# Designing a nanobody against a DUF503 protein

An exposed aspartate sits on a helix of the DUF503 domain-containing protein from an Acidimicrobiia bacterium, flanked by arginines and close to the edge of a β-sheet. The binder was a nanobody spanning that helix and edge. All structures and binding effects here were computed, and none has been tested experimentally.

Target: MDARALEVGLRLSNVHSLKAKRSVVRHVITDLHKAFPHIGIAEVDHQDQWQRATLGLALVAQRPGMLDRVTQEITRFLDRRPDVELLSIAAAYLDPEA

Starting nanobody: QVQLVESGGGLVQAGGSLRLSCAASGFGNSIITMRWYRQAPGKEREWVAAIYVADGETYYADSVKGRFTISRDNAKNTVYLQMNSLKPEDTAVYYCNVLARPSATLIRGYWGQGTQVTVSA

Predicted structure:
């Protein structure tokens, strides 16, 4: 079993209030859960900024190659959305046997 | 180090065409996605198109779908934006952006300096 945490940095276009930001972020999280039903997702930073959001994602797989594939699919899913700009993804790996 | 250089911008009349280029150097095989954004005067930057390096799949904003084509030269890390049927509302600075993996634990976006496209009525 292998696990990975992703810190995903986003910029939100055309958002001018915290209420509008929460709506966009909720939709992004909902769509991520639909596409990747087995990942954990939370907003983990920039909660008070209109045009920024940081998502924390938790992935688990049987092999590191699967984690790489799922990470690539998540990247592509976010990167093609017009409502967010993908700024960065930083990964932390957990190897239970290390 | 890494560098993105846009070219091909200019002045064109409505209905005309332009082809933008962005040469990416210093990235090696680390590029995941090559993208175009634009920023019109007084507006926020908006996404226009993307091409995914691994399989060449392309994506477009609704406002340009059917008129713009993104493509890539596999050998040179160069991305193109063919812009047809241009409208005055396409007037903007166009930015090349590259999403890349500089290390095993990081994916990051990189920006070019921009190239001006002006579409006259």
């Amino acid at each position: 079993m292998d696990a990975r945490a992703l810190e995903v940095g986003l910029r939100l276009s055309n958002v001018h209030s915290l209420k509008a930001k929460r709506s966009v972020v909720r939709h992004v999280i909902t769509d991520l859960h639909k596409a990747f039903p087995h990942i954990g997702i939370a907003e983990v930073d920039h909660q008070d900024q209109w045009q920024r959001a940081t998502l924390g994602l938790a992935l688990v797989a049987q092999r590191p190659g699967m984690l790489d594939r799922v990470t690539q699919e998540i990247t592509r899913f976010l990167d093609r959305r017009p409502d967010v700009e993908l700024l960065s993804i930083a990964a932390a790996y957990l190897d239970p046997e290390a | 180090q890494v560098q993105l250089v846009e070219s091909g911008g200019g002045l064109v009349q409505a209905g005309g065409s332009l082809r933008l280029s962005c040469a990416a150097s210093g990235f090696g095989n680390s590029i995941i996605t090559m993208r175009w954004y634009r920023q019109a005067p007084g507006k926020e930057r908006e996404w226009v198109a993307a091409i995914y390096v691994a399989d060449g799949e392309t994506y477009y904003a609704d406002s340009v779908k059917g008129r713009f084509t993104i493509s890539r030269d596999n050998a040179k890390n160069t991305v193109y934006l063919q812009m047809n049927s241009l409208k005055p509302e396409d007037t903007a600075v166009y930015y090349c952006n590259v999403l890349a993996r500089p290390s095993a634990t990081l994916i990051r976006g990189y920006w070019g300096q921009g190239t001006q496209v002006t579409v006259s009525a």

Numbering is sequential along each chain, without an antibody scheme. Every edit was made in the nanobody, and each design was built on and compared with the reference, the best design up to that point.

## CDR3 at the sheet edge

With L99->Y/R108->H in CDR3, the nanobody was predicted to bind far more weakly. L99 had packed against target L86, while R108 only grazed target L87 and S88. The variant could not be placed reliably, so crowding by tyrosine was only a possible explanation.

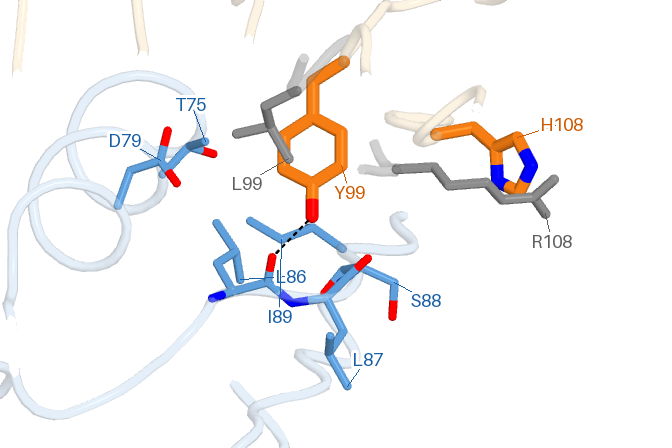
L99->Y/R108->H near target L86, L87 and S88, with old side chains gray, new ones orange and target residues blue. The close-ups each come from a single predicted structure, whose polar contacts are dashed; some don't hold up in repeat predictions, and the text doesn't count them.

## CDR1, CDR2 and the helix face

The CDR2 pair E57->Q/Y59->F was predicted to weaken binding. E57 had formed a salt bridge with target R76, and Y59 had rested against target R80. No dependable pose emerged, but losing a charge and a hydroxyl beside two arginines could plausibly have hurt.

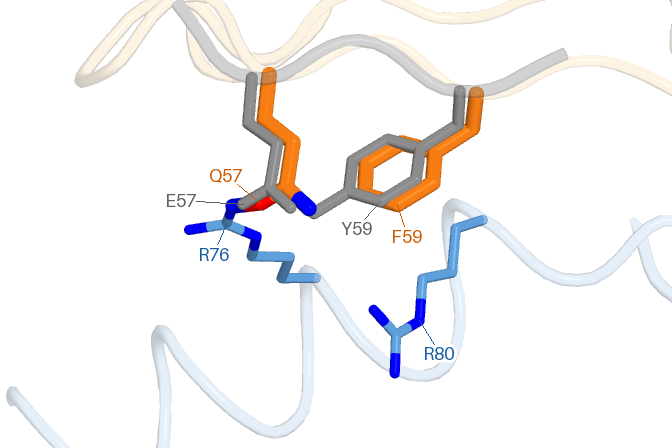
E57->Q/Y59->F beside target R76 and R80.

Combining T33->S in CDR1 with Y52->W in CDR2 gave much tighter predicted binding, and this became the reference. Serine kept threonine's hydrogen bond to the helix aspartate, target D79, without its packing. Tryptophan covered target T75 as well as R76, which tyrosine had already contacted. Nanobody W47 gained packing on target R80, while A104 lost a backbone hydrogen bond to target Y93. The broader ring may have helped, though neither edit was tried alone.

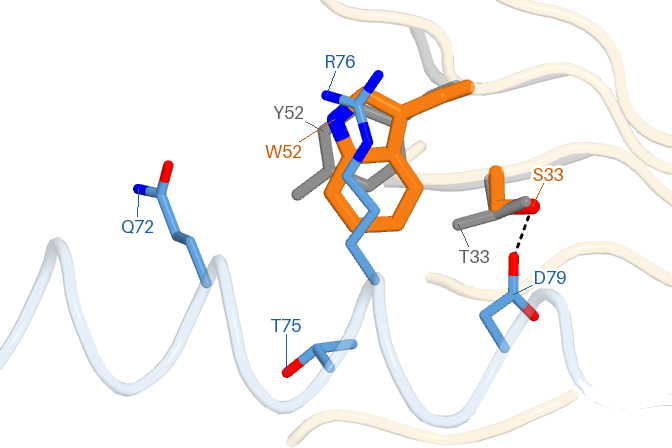
T33->S/Y52->W against target T75, R76 and D79.

## Around the aspartate

R35->H/L99->F, in CDR1 and CDR3, was predicted to bind far more weakly. R35 had made a salt bridge with target D79 and a hydrogen bond to the target L86 backbone, and L99 had packed on both residues. The new pose was uncertain. Histidine, shorter and mostly neutral, would struggle to do arginine's job.

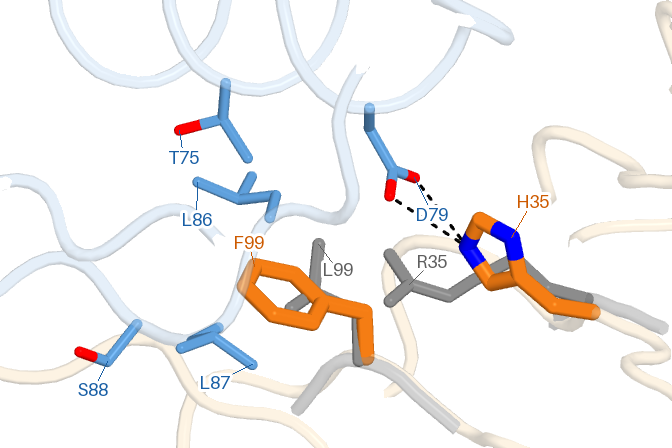
R35->H/L99->F near target D79 and L86.

For R35->Y/A50->N, predicted binding fell steeply. Tyrosine removed the positive charge facing target D79, and asparagine enlarged a CDR2 residue that had only brushed it. Without a trustworthy pose, neither effect could be confirmed.

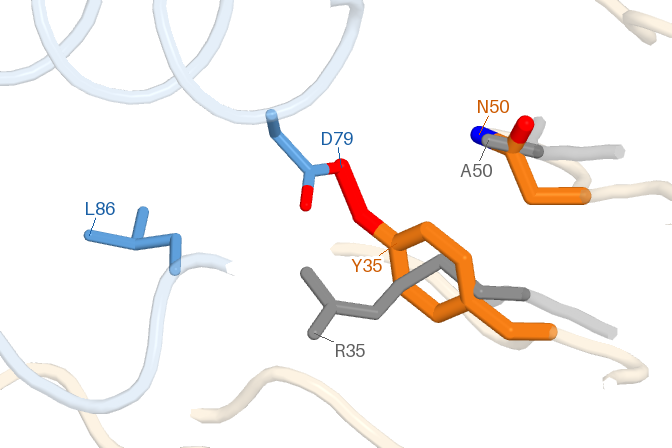
R35->Y/A50->N near target D79 and L86.

The CDR1 edits S33->L/R35->Q led to much weaker predicted binding. Leucine could not supply serine's hydrogen bond to target D79, nor glutamine the salt bridge. The model found no convincing placement. All three R35 replacements had removed its charge, suggesting a need for it, although each came with another edit.

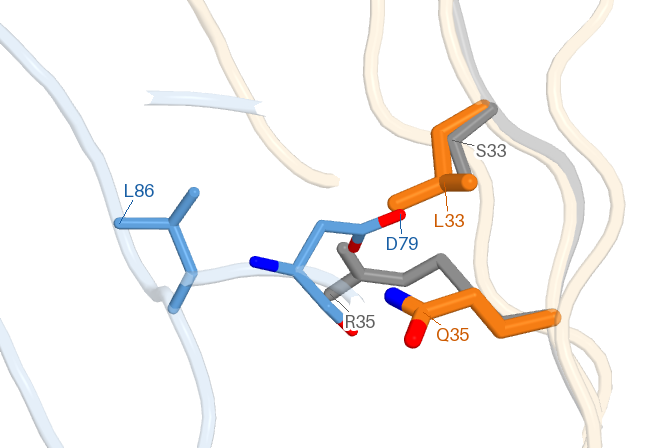
S33->L/R35->Q near target D79 and L86, with the variant laid onto the reference pose.

S33->Y/Y59->R, spanning CDR1 and CDR2, was expected to bind far more weakly. S33 had hydrogen-bonded to target D79, while Y59 had hydrogen-bonded to target R76 and packed on R80. The pose was unreliable, but bulk at 33 and a positive charge facing arginines were both plausible liabilities.

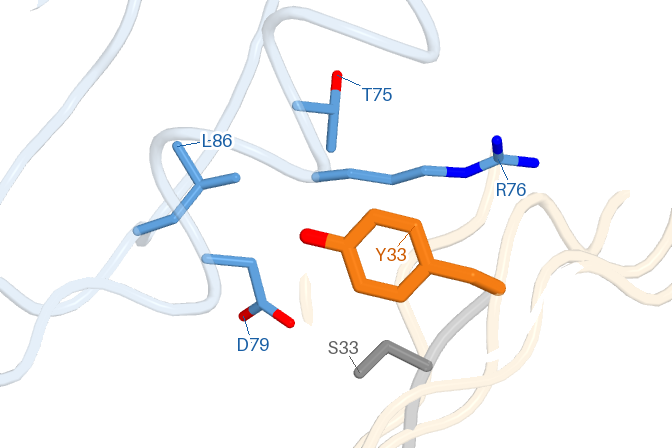
S33->Y near target T75, R76 and D79.

## Along the helix

W52->D/R101->Q, in CDR2 and CDR3, left predicted binding about unchanged and was not kept. Aspartate traded tryptophan's packing for salt bridges with target R76 and R80, while position 101 had no lasting contact either way. Nanobody Y59 moved its hydrogen bond from target R76 to R80, R35 lost its bond to the target L86 backbone, and W47 came off target R80.

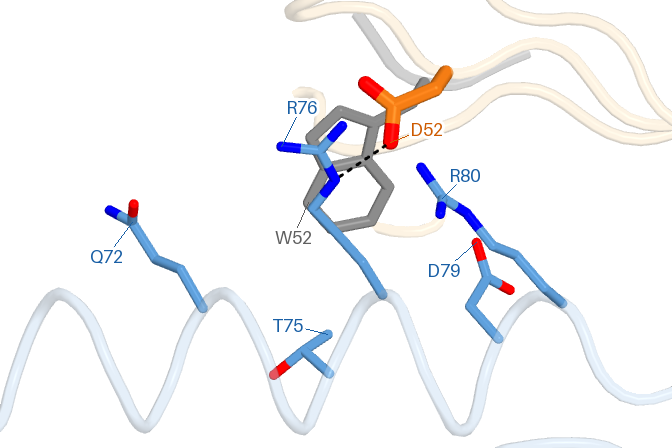
W52->D near target T75, R76 and R80.

On its own, R101->Q was predicted to bind more tightly and became the reference. Arginine had made no steady contact and glutamine merely skimmed target Q72, so the contacts did not explain the gain. The result implied that W52->D had offset this benefit in the preceding design, despite its salt bridges.

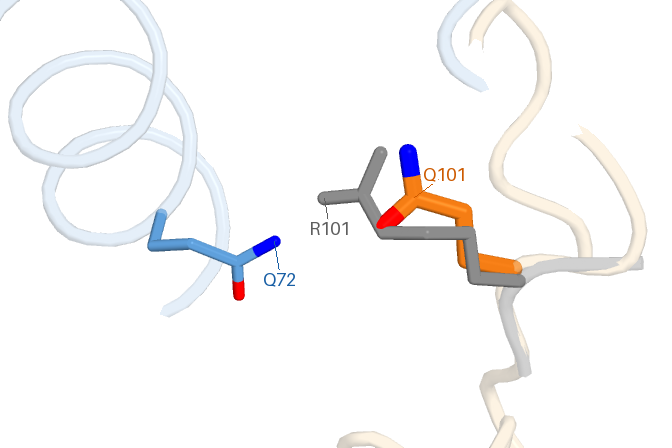
R101->Q near target Q72.

Pairing W52->Y with the CDR3 edit A104->S made predicted binding much weaker. Tyrosine stayed on target R76 and added a hydrogen bond to D79, but gave up T75. Position 104 kept the backbone bond to target Y93 seen in this reference, and nanobody Y37 lost its packing on target E85. Both tyrosine and aspartate at 52 had thus lost T75, hinting that covering it mattered, though A104->S may have contributed here.

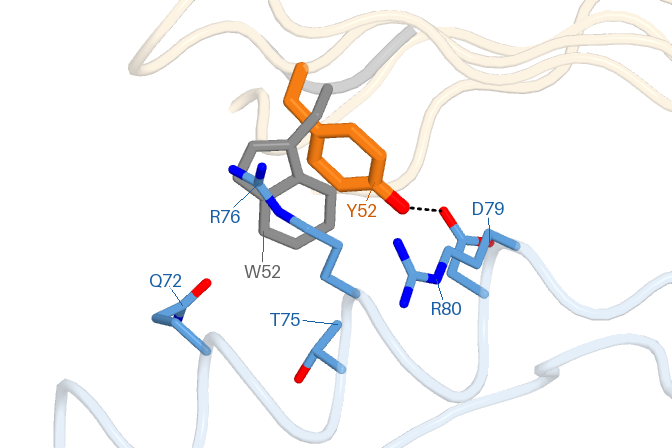
W52->Y against target T75, R76 and D79.

## Between helix and strand

The CDR3 pair L99->I/G109->E was predicted to bind about as tightly as the reference, which stayed. Isoleucine held on to target L86 but lost D79. Glutamate preserved glycine's backbone hydrogen bond to target L87 and added packing on L87 and E85, at the price of approaching E85's like charge. Nanobody R45 and R108 gained packing on target R11 and S88, respectively, while W47 lost it on R80. Gains and losses may have cancelled.

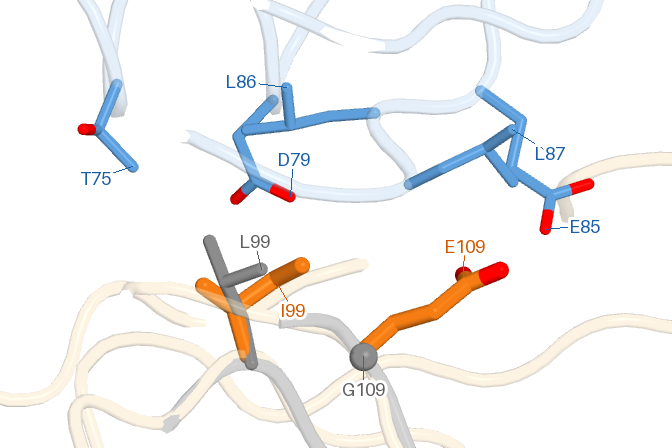
L99->I/G109->E near target D79, E85, L86 and L87.

L99->F alone was predicted to bind far more weakly. The ring touched target T75, L86, L87 and S88, but lost leucine's contact with D79. Reaching more residues was no advantage, perhaps because an aromatic ring fitted poorly between helix and strand. That could also account for the earlier L99->Y and L99->F results.

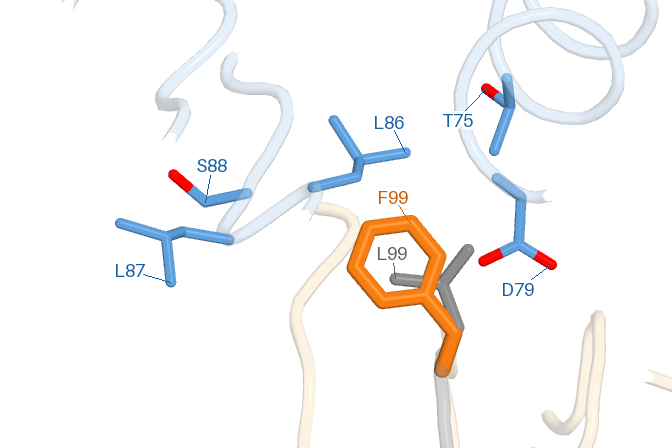
L99->F among target T75, D79, L86, L87 and S88.

With L99->G/L106->I in CDR3, predicted binding dropped sharply. Glycine lost the packing on target D79 and L86, probably leaving a gap. Position 106 went from packing on target A90 to grazing I89. Nanobody R35 also lost its backbone partner at target L86, and new packing by W52 on target Q72 and I107 on target I89 evidently did not compensate.

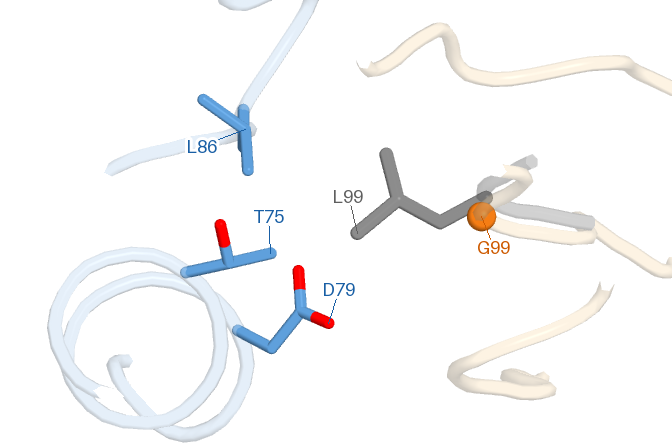
L99->G near target T75, D79 and L86.

Y59->D/I107->S, in CDR2 and CDR3, gave far weaker predicted binding. Aspartate lost tyrosine's packing on target R80 and formed no stable salt bridge instead. Serine kept the backbone hydrogen bond to target I89 but lost isoleucine's packing on T75. The R35 bond to target L86 and Y37 packing on target E85 also went, while nanobody E44 gained packing on target N14 and W111 a hydrogen bond to target E85. Shrinking either large side chain may have loosened the fit.

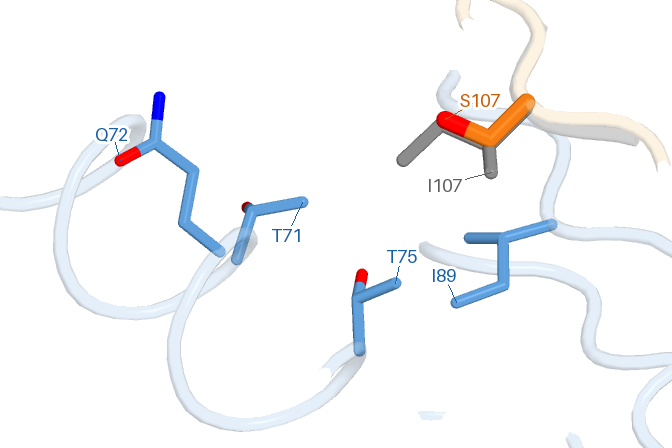
I107->S near target T75 and I89.

## The rim

G56->D in CDR2 made no clear difference to predicted binding and was not adopted. Neither residue held a target contact, so the charge apparently lacked a partner. Elsewhere, nanobody R45 gained a backbone hydrogen bond to target R11.

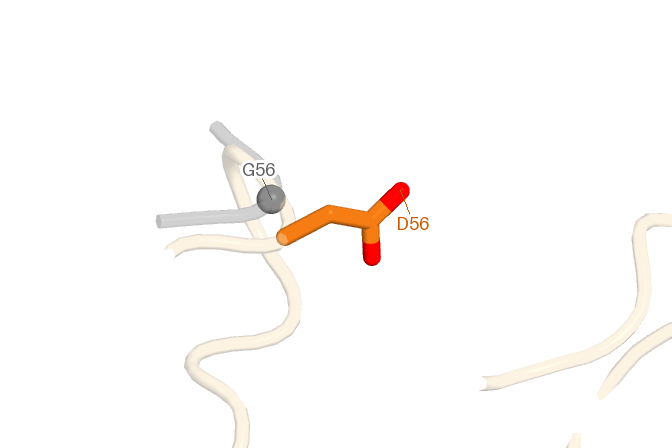
G56->D, with no target residue close enough to be drawn.

R108->H in CDR3 was predicted to bind about as well as the reference, which was retained. Both side chains only brushed target L87 and S88. This tolerance pointed to L99->Y as the likely cause of the first design's loss.

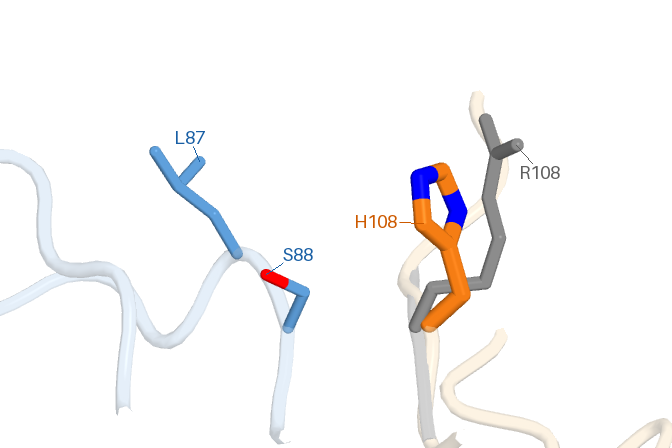
R108->H beside target L87 and S88.

## The whole interface

The best design carried T33->S/Y52->W/R101->Q. It was predicted to bind much more tightly than the starting nanobody, with a confidently modeled interface.

Final nanobody: QVQLVESGGGLVQAGGSLRLSCAASGFGNSIISMRWYRQAPGKEREWVAAIWVADGETYYADSVKGRFTISRDNAKNTVYLQMNSLKPEDTAVYYCNVLAQPSATLIRGYWGQGTQVTVSA

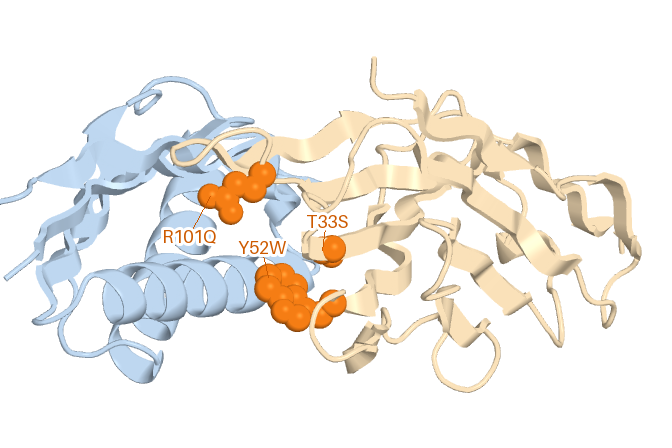
The final complex, with the target pale blue, the nanobody pale orange and side chains that differ from the start as orange spheres.

At target D79, the predictions favor a small hydrogen-bond donor at nanobody position 33 and arginine at 35. Along the helix, they favor tryptophan at 52 covering target T75 and R76, acidic residues at 55 and 57 facing R76, and tyrosine at 59 against R80. Much of that evidence came from paired edits, and 55 was never varied.

In CDR3, they favor a medium aliphatic side chain at 99, hydrophobic packing at 106 and 107, and glutamine over arginine at 101. The backbone at 105, 107 and 109 paired with target A91, I89 and L87, while framework Y37, R45 and W111 surrounded target E85.

The models argue against aromatic rings or glycine at 99, bulk at 33, removing the charge at 35, and trading broad packing for extra acidic residues near the target's arginines.